# Side-chain replacements in a minibinder for a putative Frankia repressor

The target is a putative repressor from Frankia.

Target sequence: MSAQSWVPLLIGTALPARPFASGAGLVDLLATAGYAAGATRVGLSRLCADGSLERRRDGRQTSYRLGRQMAETVTSVGGRVESFGRSVGWDGSWTIVLASVPDELRSTRRRMKSALAYLGFGRLRETTWVAARACEDEVKDLVESLDLAGLVDVFVGRPSALADVDAILHRCWDLGSLTQRYSAFVARFAPLCTAVSRDALTGPDALLWWMRLTHDYRELVYRDPELPPEFLPADARALRERVVDTYATAHGGLDGRASAQVRHALGIDR

Starting binder sequence: SNEELLFFMLDFFSSFFEFYEGSEEESEESREERASYKRRFREVKAKYAGFTEDDDPELYEPFREFVSLFDRIFEGDD

Folding the sequences together gives this model.
């Protein structure tokens, strides 16, 4: 994992504010995670080049803040992380996207497929994507951001009585892979819950494990279709609950100290 | 000790998956490093083969899950 992949997470501890974070502070923090200063500086430069970060020079000091779009993305993922596994209940609505993107727009098609997967869509047919969620607003944002007007149609509905919902689920999503991802997360971070309960981590180790935990959980949630519990096999449902509980326990014991340490090191404490 | 087991599991898991994710192409060095992970896992599994809930109630389940996972990961290695 590259040094630059951590930067939005670290600066994002100050959201919703978008303060300028110390470049030297970012280098020092990522050195704790084992990244060379040069690798961190290359990563910061790349993030500035693609607009994810904005740079400000103040004499010899360089500082960075999240670009507006990146700040919105980090906020959106953060909100999804907070609600993951805590749904109030599904109203039975499916969102259906019919998309025919011509071969001349291969890059756009690839980005569309990734964005739909992020929103929890599975591919039912060659041009048909479905999500067991009410997510019209997110699809609208996707259509606008990828300039897909005229290439997609969006419907909200329910499978008819003729539908084999189990067949739809298995065609659209790999439930076995999902179960394995849940199991691996719990196995990896259950010992961390024990270490946290025993106050067994030093400051640098606590920060490192906070970073690993937070990153892995965000990646897990990012790739999760967020299927209603009634569509999950019983073992997957139980494992998803354990994923949420494992994260909450470990994060609850690490976050206050770790995020304050990050904000202090970055000079965004105030 | 029980703390040794706790920190072994934490460090082993992180180290192995950084190795695994960083290994895009198989090489003799990659195969040797995988074998080293398998050996270290087997040594810890053997050392704590008698580990029970009475030894440490908070570590027992995490240890069982750790063993179950890496047994599957290393399954088929001969």

All structures and binding outcomes here come from computational prediction rather than measurement.

## L69Y

Is the L69Y mutant predicted to enhance binding to the target?

Result: Yes, predicted binding improves. On the binder's third helix, L69 touches only the target's A187. Tyrosine also reaches S183 and A184, and the binder's R72 gains a hydrogen bond to S183. These small target residues probably leave room for a broad ring. The mutant becomes the template, the best design so far, on which the next replacements are made.

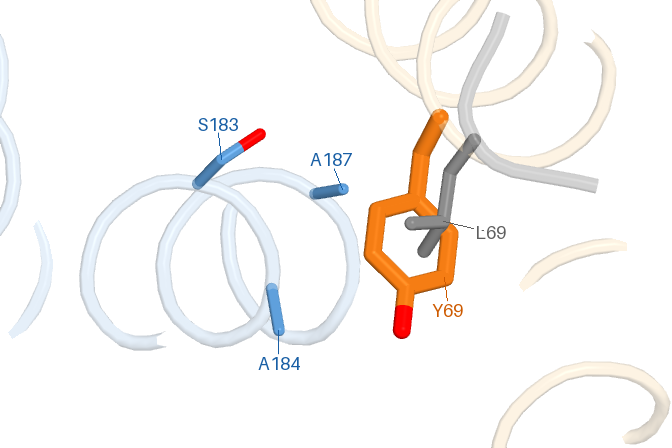
L69Y beside target residues S183, A184 and A187, with the old side chain in gray, the new one in orange and the target's residues in blue. Throughout, dashed lines are the polar contacts of just the one model drawn; some don't hold up in repeat predictions, and the text doesn't count them.

## L10V/E61L

Going by the prediction, would you keep L10V/E61L or drop it?

Result: Drop it; predicted binding suffers badly. In the template, L10 on the first helix nestles against the target's P191, L192 and W209, while E61 on the third forms a salt bridge with the target's R242. Valine has a shorter reach and leucine has no charge, so either could be responsible. The mutant cannot be placed reliably on the target, leaving its contacts unknown.

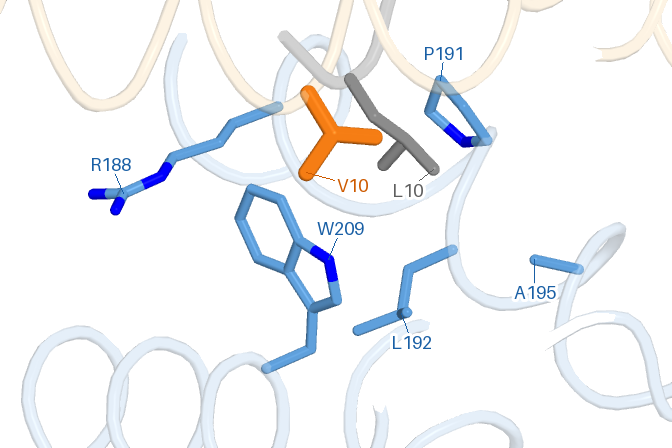
L10V with target residues R188, P191, L192, A195 and W209.

## F13N/S14G

How is predicted binding affected by F13N/S14G?

Result: Very positively. On the first helix, F13 rests against the target's A187 and R188, while S14 touches its W209 and hydrogen-bonds to its R212. Those serine contacts disappear, but N13 hydrogen-bonds to the backbone of A187 and R188, and the binder's backbone at both 13 and 14 now bonds to R188.

The binder's F17 also gains contact with the target's A184, and its E18 forms a salt bridge with R188. Smaller side chains may let the helix settle around this arginine, though neither replacement is tested alone. Both join the template.

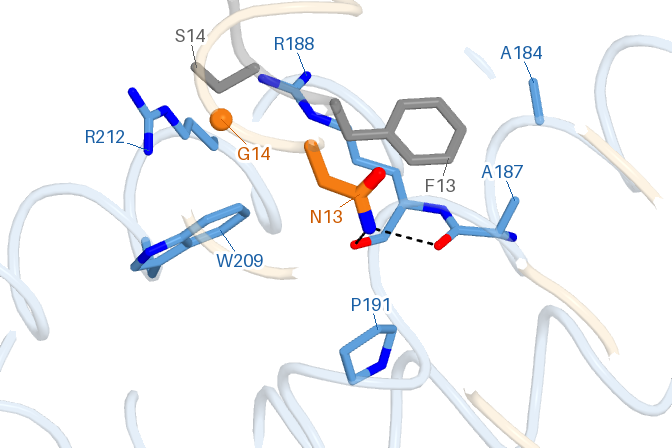
F13N/S14G with target residues A184, A187, R188, W209 and R212.

## N13W/E58H

Does N13W/E58H enhance binding in the model?

Result: No, predicted binding falls sharply, and the template stands. W13 still touches the target's A187 and R188, but the hydrogen bonds to R188 from binder positions 13 and 14 vanish. So do the E18 salt bridge to R188 and the F17 contact with A184, suggesting that the large ring crowds the site. On the third helix, H58 keeps a backbone hydrogen bond to the target's T194 but loses glutamate's links to S197 and R198, which may also cost something.

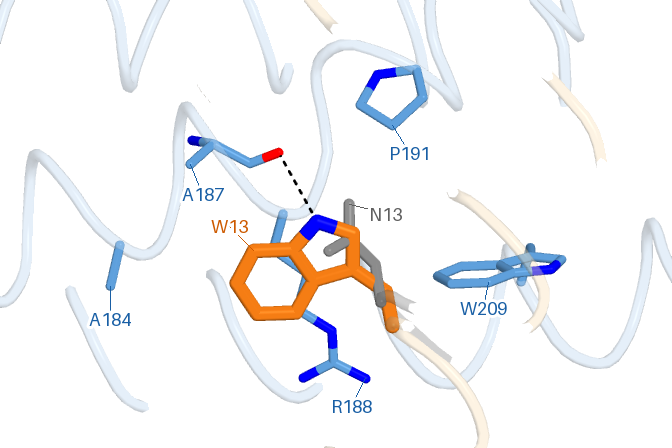
N13W with target residues A184, A187, R188, P191 and W209.

## P62M/Y69A

Would the prediction have you keep P62M/Y69A or drop it?

Result: Drop it; computed binding is far weaker. Both positions lie on the third helix, where P62 fits against the target's A190 and P191, and Y69 covers its S183, A184 and A187. A long methionine may not fit where compact proline does, and alanine removes the ring. No trustworthy arrangement of the complex emerges, so these explanations remain guesses.

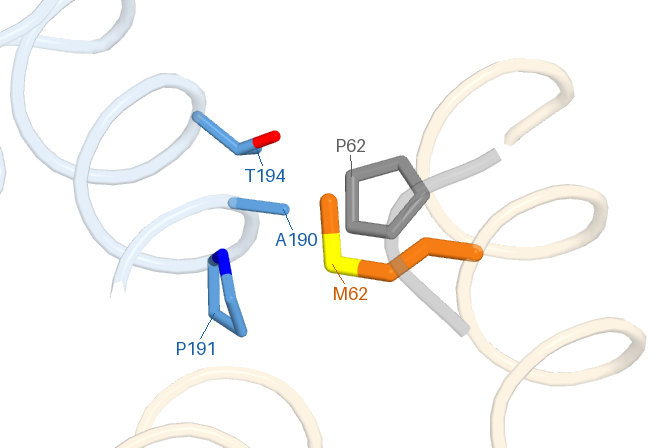
P62M with target residues A190, P191 and T194.

## E61D/E65I

What does E61D/E65I do to predicted binding?

Result: It improves it. In the current template, the binder's E61 has no stable contact, while E65, a turn along the third helix, touches the target's V186 and pairs with its R242. In the mutant, D61 takes over the salt bridge and I65 lies against V186 and A187.

The pair seems to divide the work, with a charge for the arginine and a greasy side chain for the nonpolar patch. The gain comes even though the binder's R64 now sits near the similarly charged R242. Both replacements are carried forward.

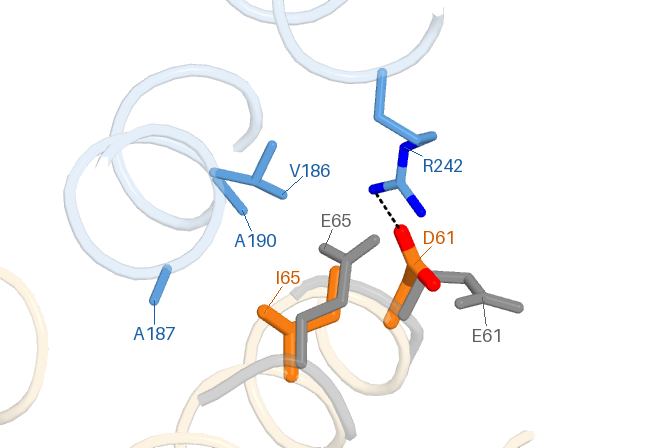
E61D/E65I with target residues V186, A187, A190 and R242.

## F7L/E18D

Is F7L/E18D expected to enhance binding?

Result: No, predicted binding is essentially unaltered, so the template stays. On the first helix, L7 loses the contact that F7 makes with the target's A200. The shorter D18 keeps the salt bridge to the target's R188 but gives up the one that E18 now makes with R212. Both lost contacts appear dispensable.

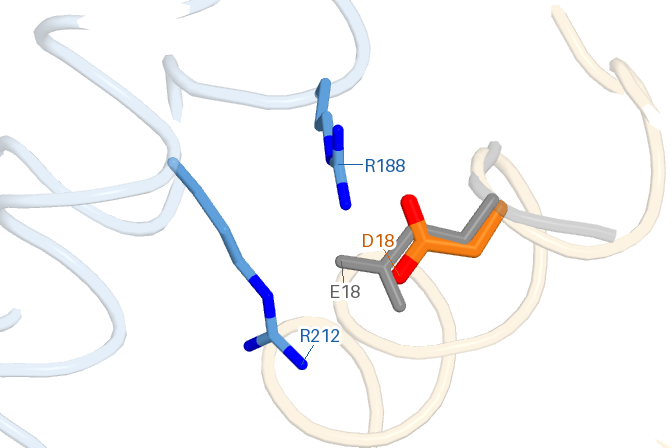
E18D with target residues R188 and R212.

## F17N

On predicted binding, is F17N one to keep or drop?

Result: Drop it; modelled binding suffers. F17, on the first helix, lies against the target's A184 and R188, whereas asparagine touches only R188. That arginine also loses its hydrogen bonds to the binder's backbone at N13 and G14, and its salt bridge with E18. The phenyl ring may hold R188 where these partners can reach it.

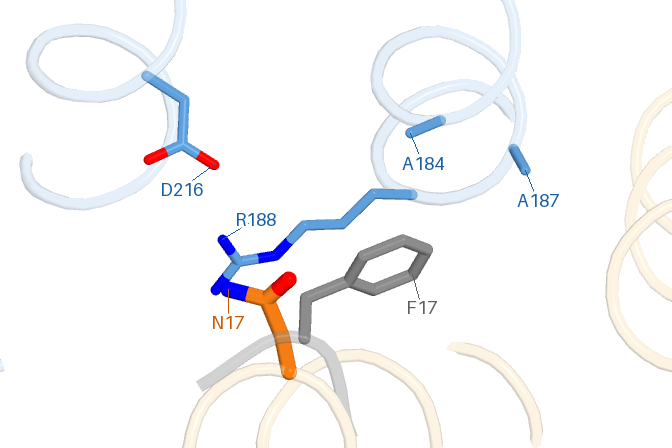
F17N with target residues A184, A187, R188 and D216.

## Y69F

How does predicted binding respond to Y69F?

Result: It hardly moves, and the template keeps Y69. Phenylalanine covers the same target residues as tyrosine: S183, A184 and A187. This suggests that the ring does the useful work at this binder position, with little help from the hydroxyl.

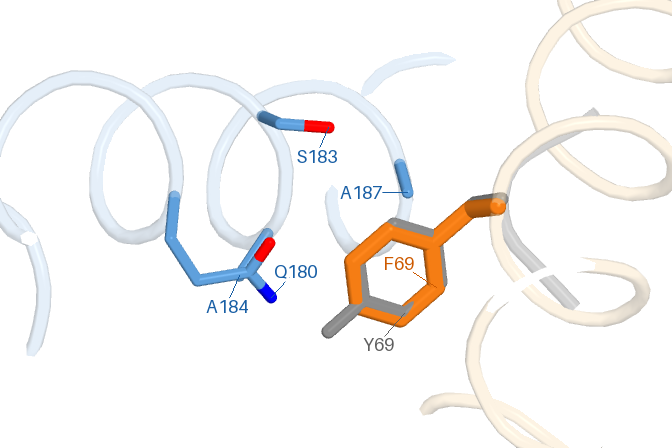
Y69F with target residues Q180, S183, A184 and A187.

## F17Y/L59S

Does F17Y/L59S strengthen predicted binding?

Result: No, it greatly reduces it, and the mutant is set aside. Y17 stays against the target's R188 and hydrogen-bonds to its D216, but leaves A184. As with F17N, R188 loses its backbone bonds from the binder's N13 and G14 and its bridge to E18. The new hydrogen bond may draw the ring out of position.

On the third helix, L59 only grazes the target's T194 and R198, and serine makes no lasting contact, while the binder's Y60 comes to touch the target's R242. Either replacement could contribute to the decline.

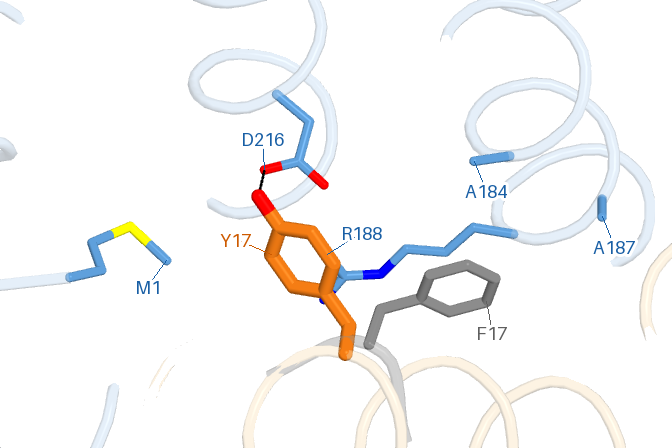
F17Y with target residues M1, A184, A187, R188 and D216.

## F17Y/E18Q

Judging by the model, would you keep F17Y/E18Q or drop it?

Result: Drop it; predicted binding weakens. Y17 again leaves the target's A184, this time touching M1, R188 and D216. Uncharged Q18 cannot form glutamate's salt bridges with the target's R188 and R212, and merely brushes A33, Y35 and R212. The binder's backbone bonds to R188 from N13 and G14 disappear too. Both tyrosine mutants thus disturb the same network, though each carries a second change.

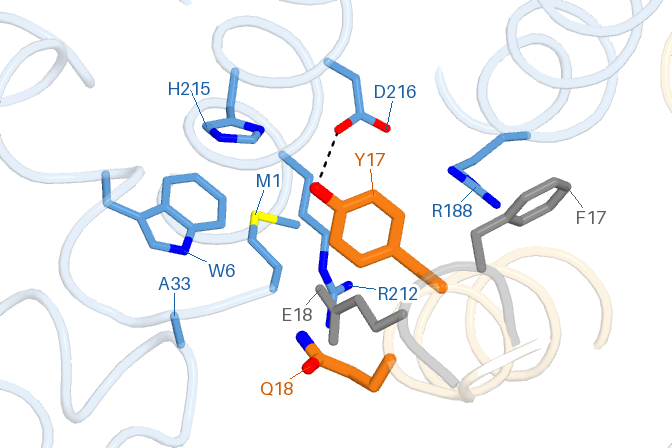
F17Y/E18Q with target residues including M1, A33, R188, R212 and D216.

## E25D/D54E

How is computed binding affected by E25D/D54E?

Result: It isn't, really, and the template is unchanged. Both positions sit in binder loops, without steady target contact before or after. Each replacement also preserves the negative charge, so the target probably sees little difference.

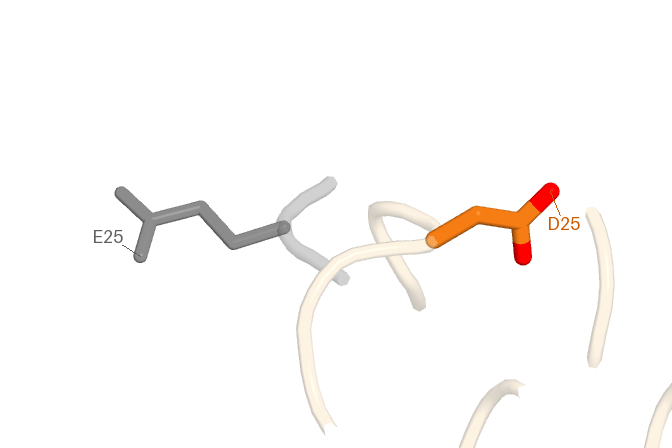
E25D, with the old binder laid onto the new pose and no target residue near enough to draw.

## F17H/I65D

Is F17H/I65D predicted to enhance binding?

Result: No, predicted binding is much weaker, so neither replacement is kept. H17 touches and hydrogen-bonds to the target's R188 but loses A184. Once more, the backbone bonds from the binder's N13 and G14 and the E18 bridge to R188 are gone.

D65 trades isoleucine's contacts with the target's V186 and A187 for a salt bridge to R242, and the binder's L59 settles against the target's T194. These gains apparently cannot offset the losses on both helices.

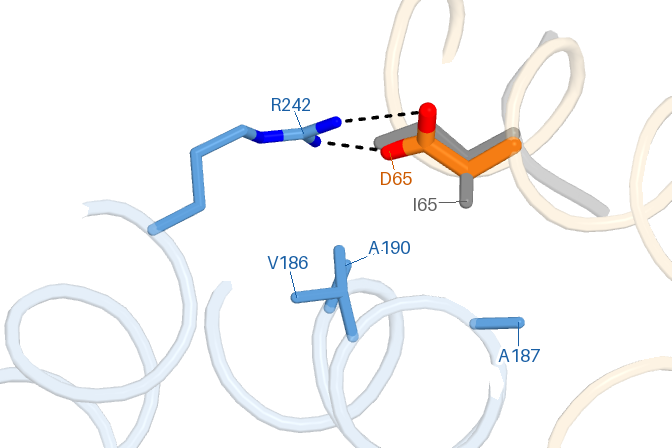
I65D with target residues V186, A187, A190 and R242.

## R31K/E75K

Does the prediction say to keep R31K/E75K or drop it?

Result: Either way; predicted binding barely shifts, and the template stays. Position 31 on the binder's second helix and position 75 in its tail make no consistent target contact with old or new side chains. That probably explains why even the charge reversal at 75 is tolerated.

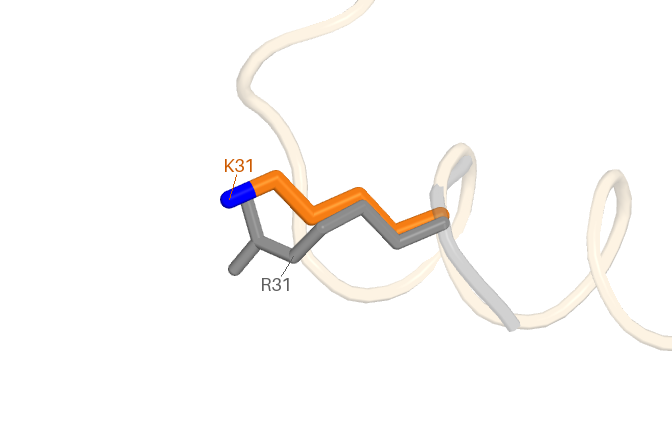
R31K, with no target residue close enough to be drawn.

## E58I/R64I

How does modelled binding fare with E58I/R64I?

Result: About the same, so the template is retained. On the third helix, I58 loses the salt bridge to the target's R198 but keeps the backbone hydrogen bond to T194 and adds side-chain contact there. I64 removes a positive charge near the target's R242, which the binder's I65 now touches. The effects may cancel, or each may be small. In hindsight, doing without the R198 bridge here points toward tryptophan as the main problem in N13W/E58H, though histidine is never tested alone.

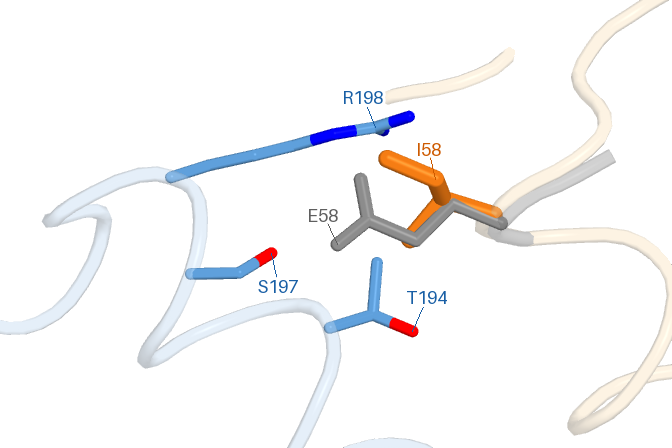
E58I with target residues T194, S197 and R198.

## The final design

The best design overall carries F13N/S14G/E61D/E65I/L69Y. It is predicted to bind far better than the starting binder, and its interface is modelled with confidence.

Final binder sequence: SNEELLFFMLDFNGSFFEFYEGSEEESEESREERASYKRRFREVKAKYAGFTEDDDPELYDPFRIFVSYFDRIFEGDD

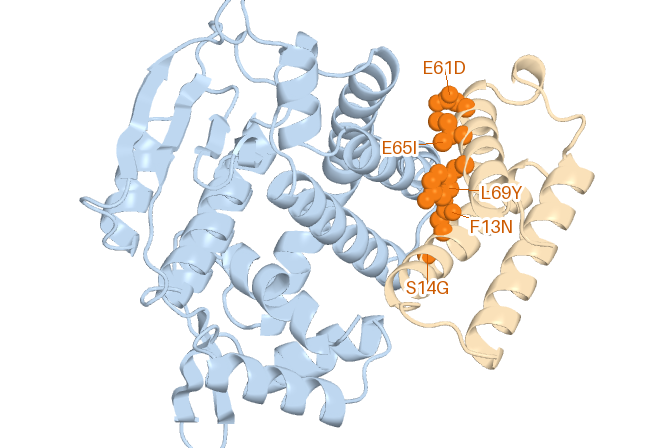
The whole final complex, with the target in pale blue, the binder in pale orange and side chains that differ from the start as orange spheres.

## What this target wants from a binder

The predictions favor a first helix that surrounds the target's R188: small N13 and G14 for hydrogen bonds, F17 for nonpolar contact, and glutamate or aspartate at 18 for a salt bridge. The binder's L6, M9 and L10 cover the target's P191, with L10 also reaching L192 and W209.

On the third helix, they favor compact P62 against the target's A190 and P191, nonpolar I65 over V186 and A187, and acidic D61 beside R242. Position 69 suits tyrosine or phenylalanine, spanning the target's S183, A184 and A187. Binder positions 7, 25, 31, 54, 58, 64 and 75 tolerate change in at least one mutant each.

The predictions argue against replacing F17, since every substitute tried, even tyrosine, comes with a disrupted network around R188. They also caution against bulk at 13 or 62, a shorter side chain at 10, a charge at 65 and losing the ring at 69, although these warnings rest on paired replacements.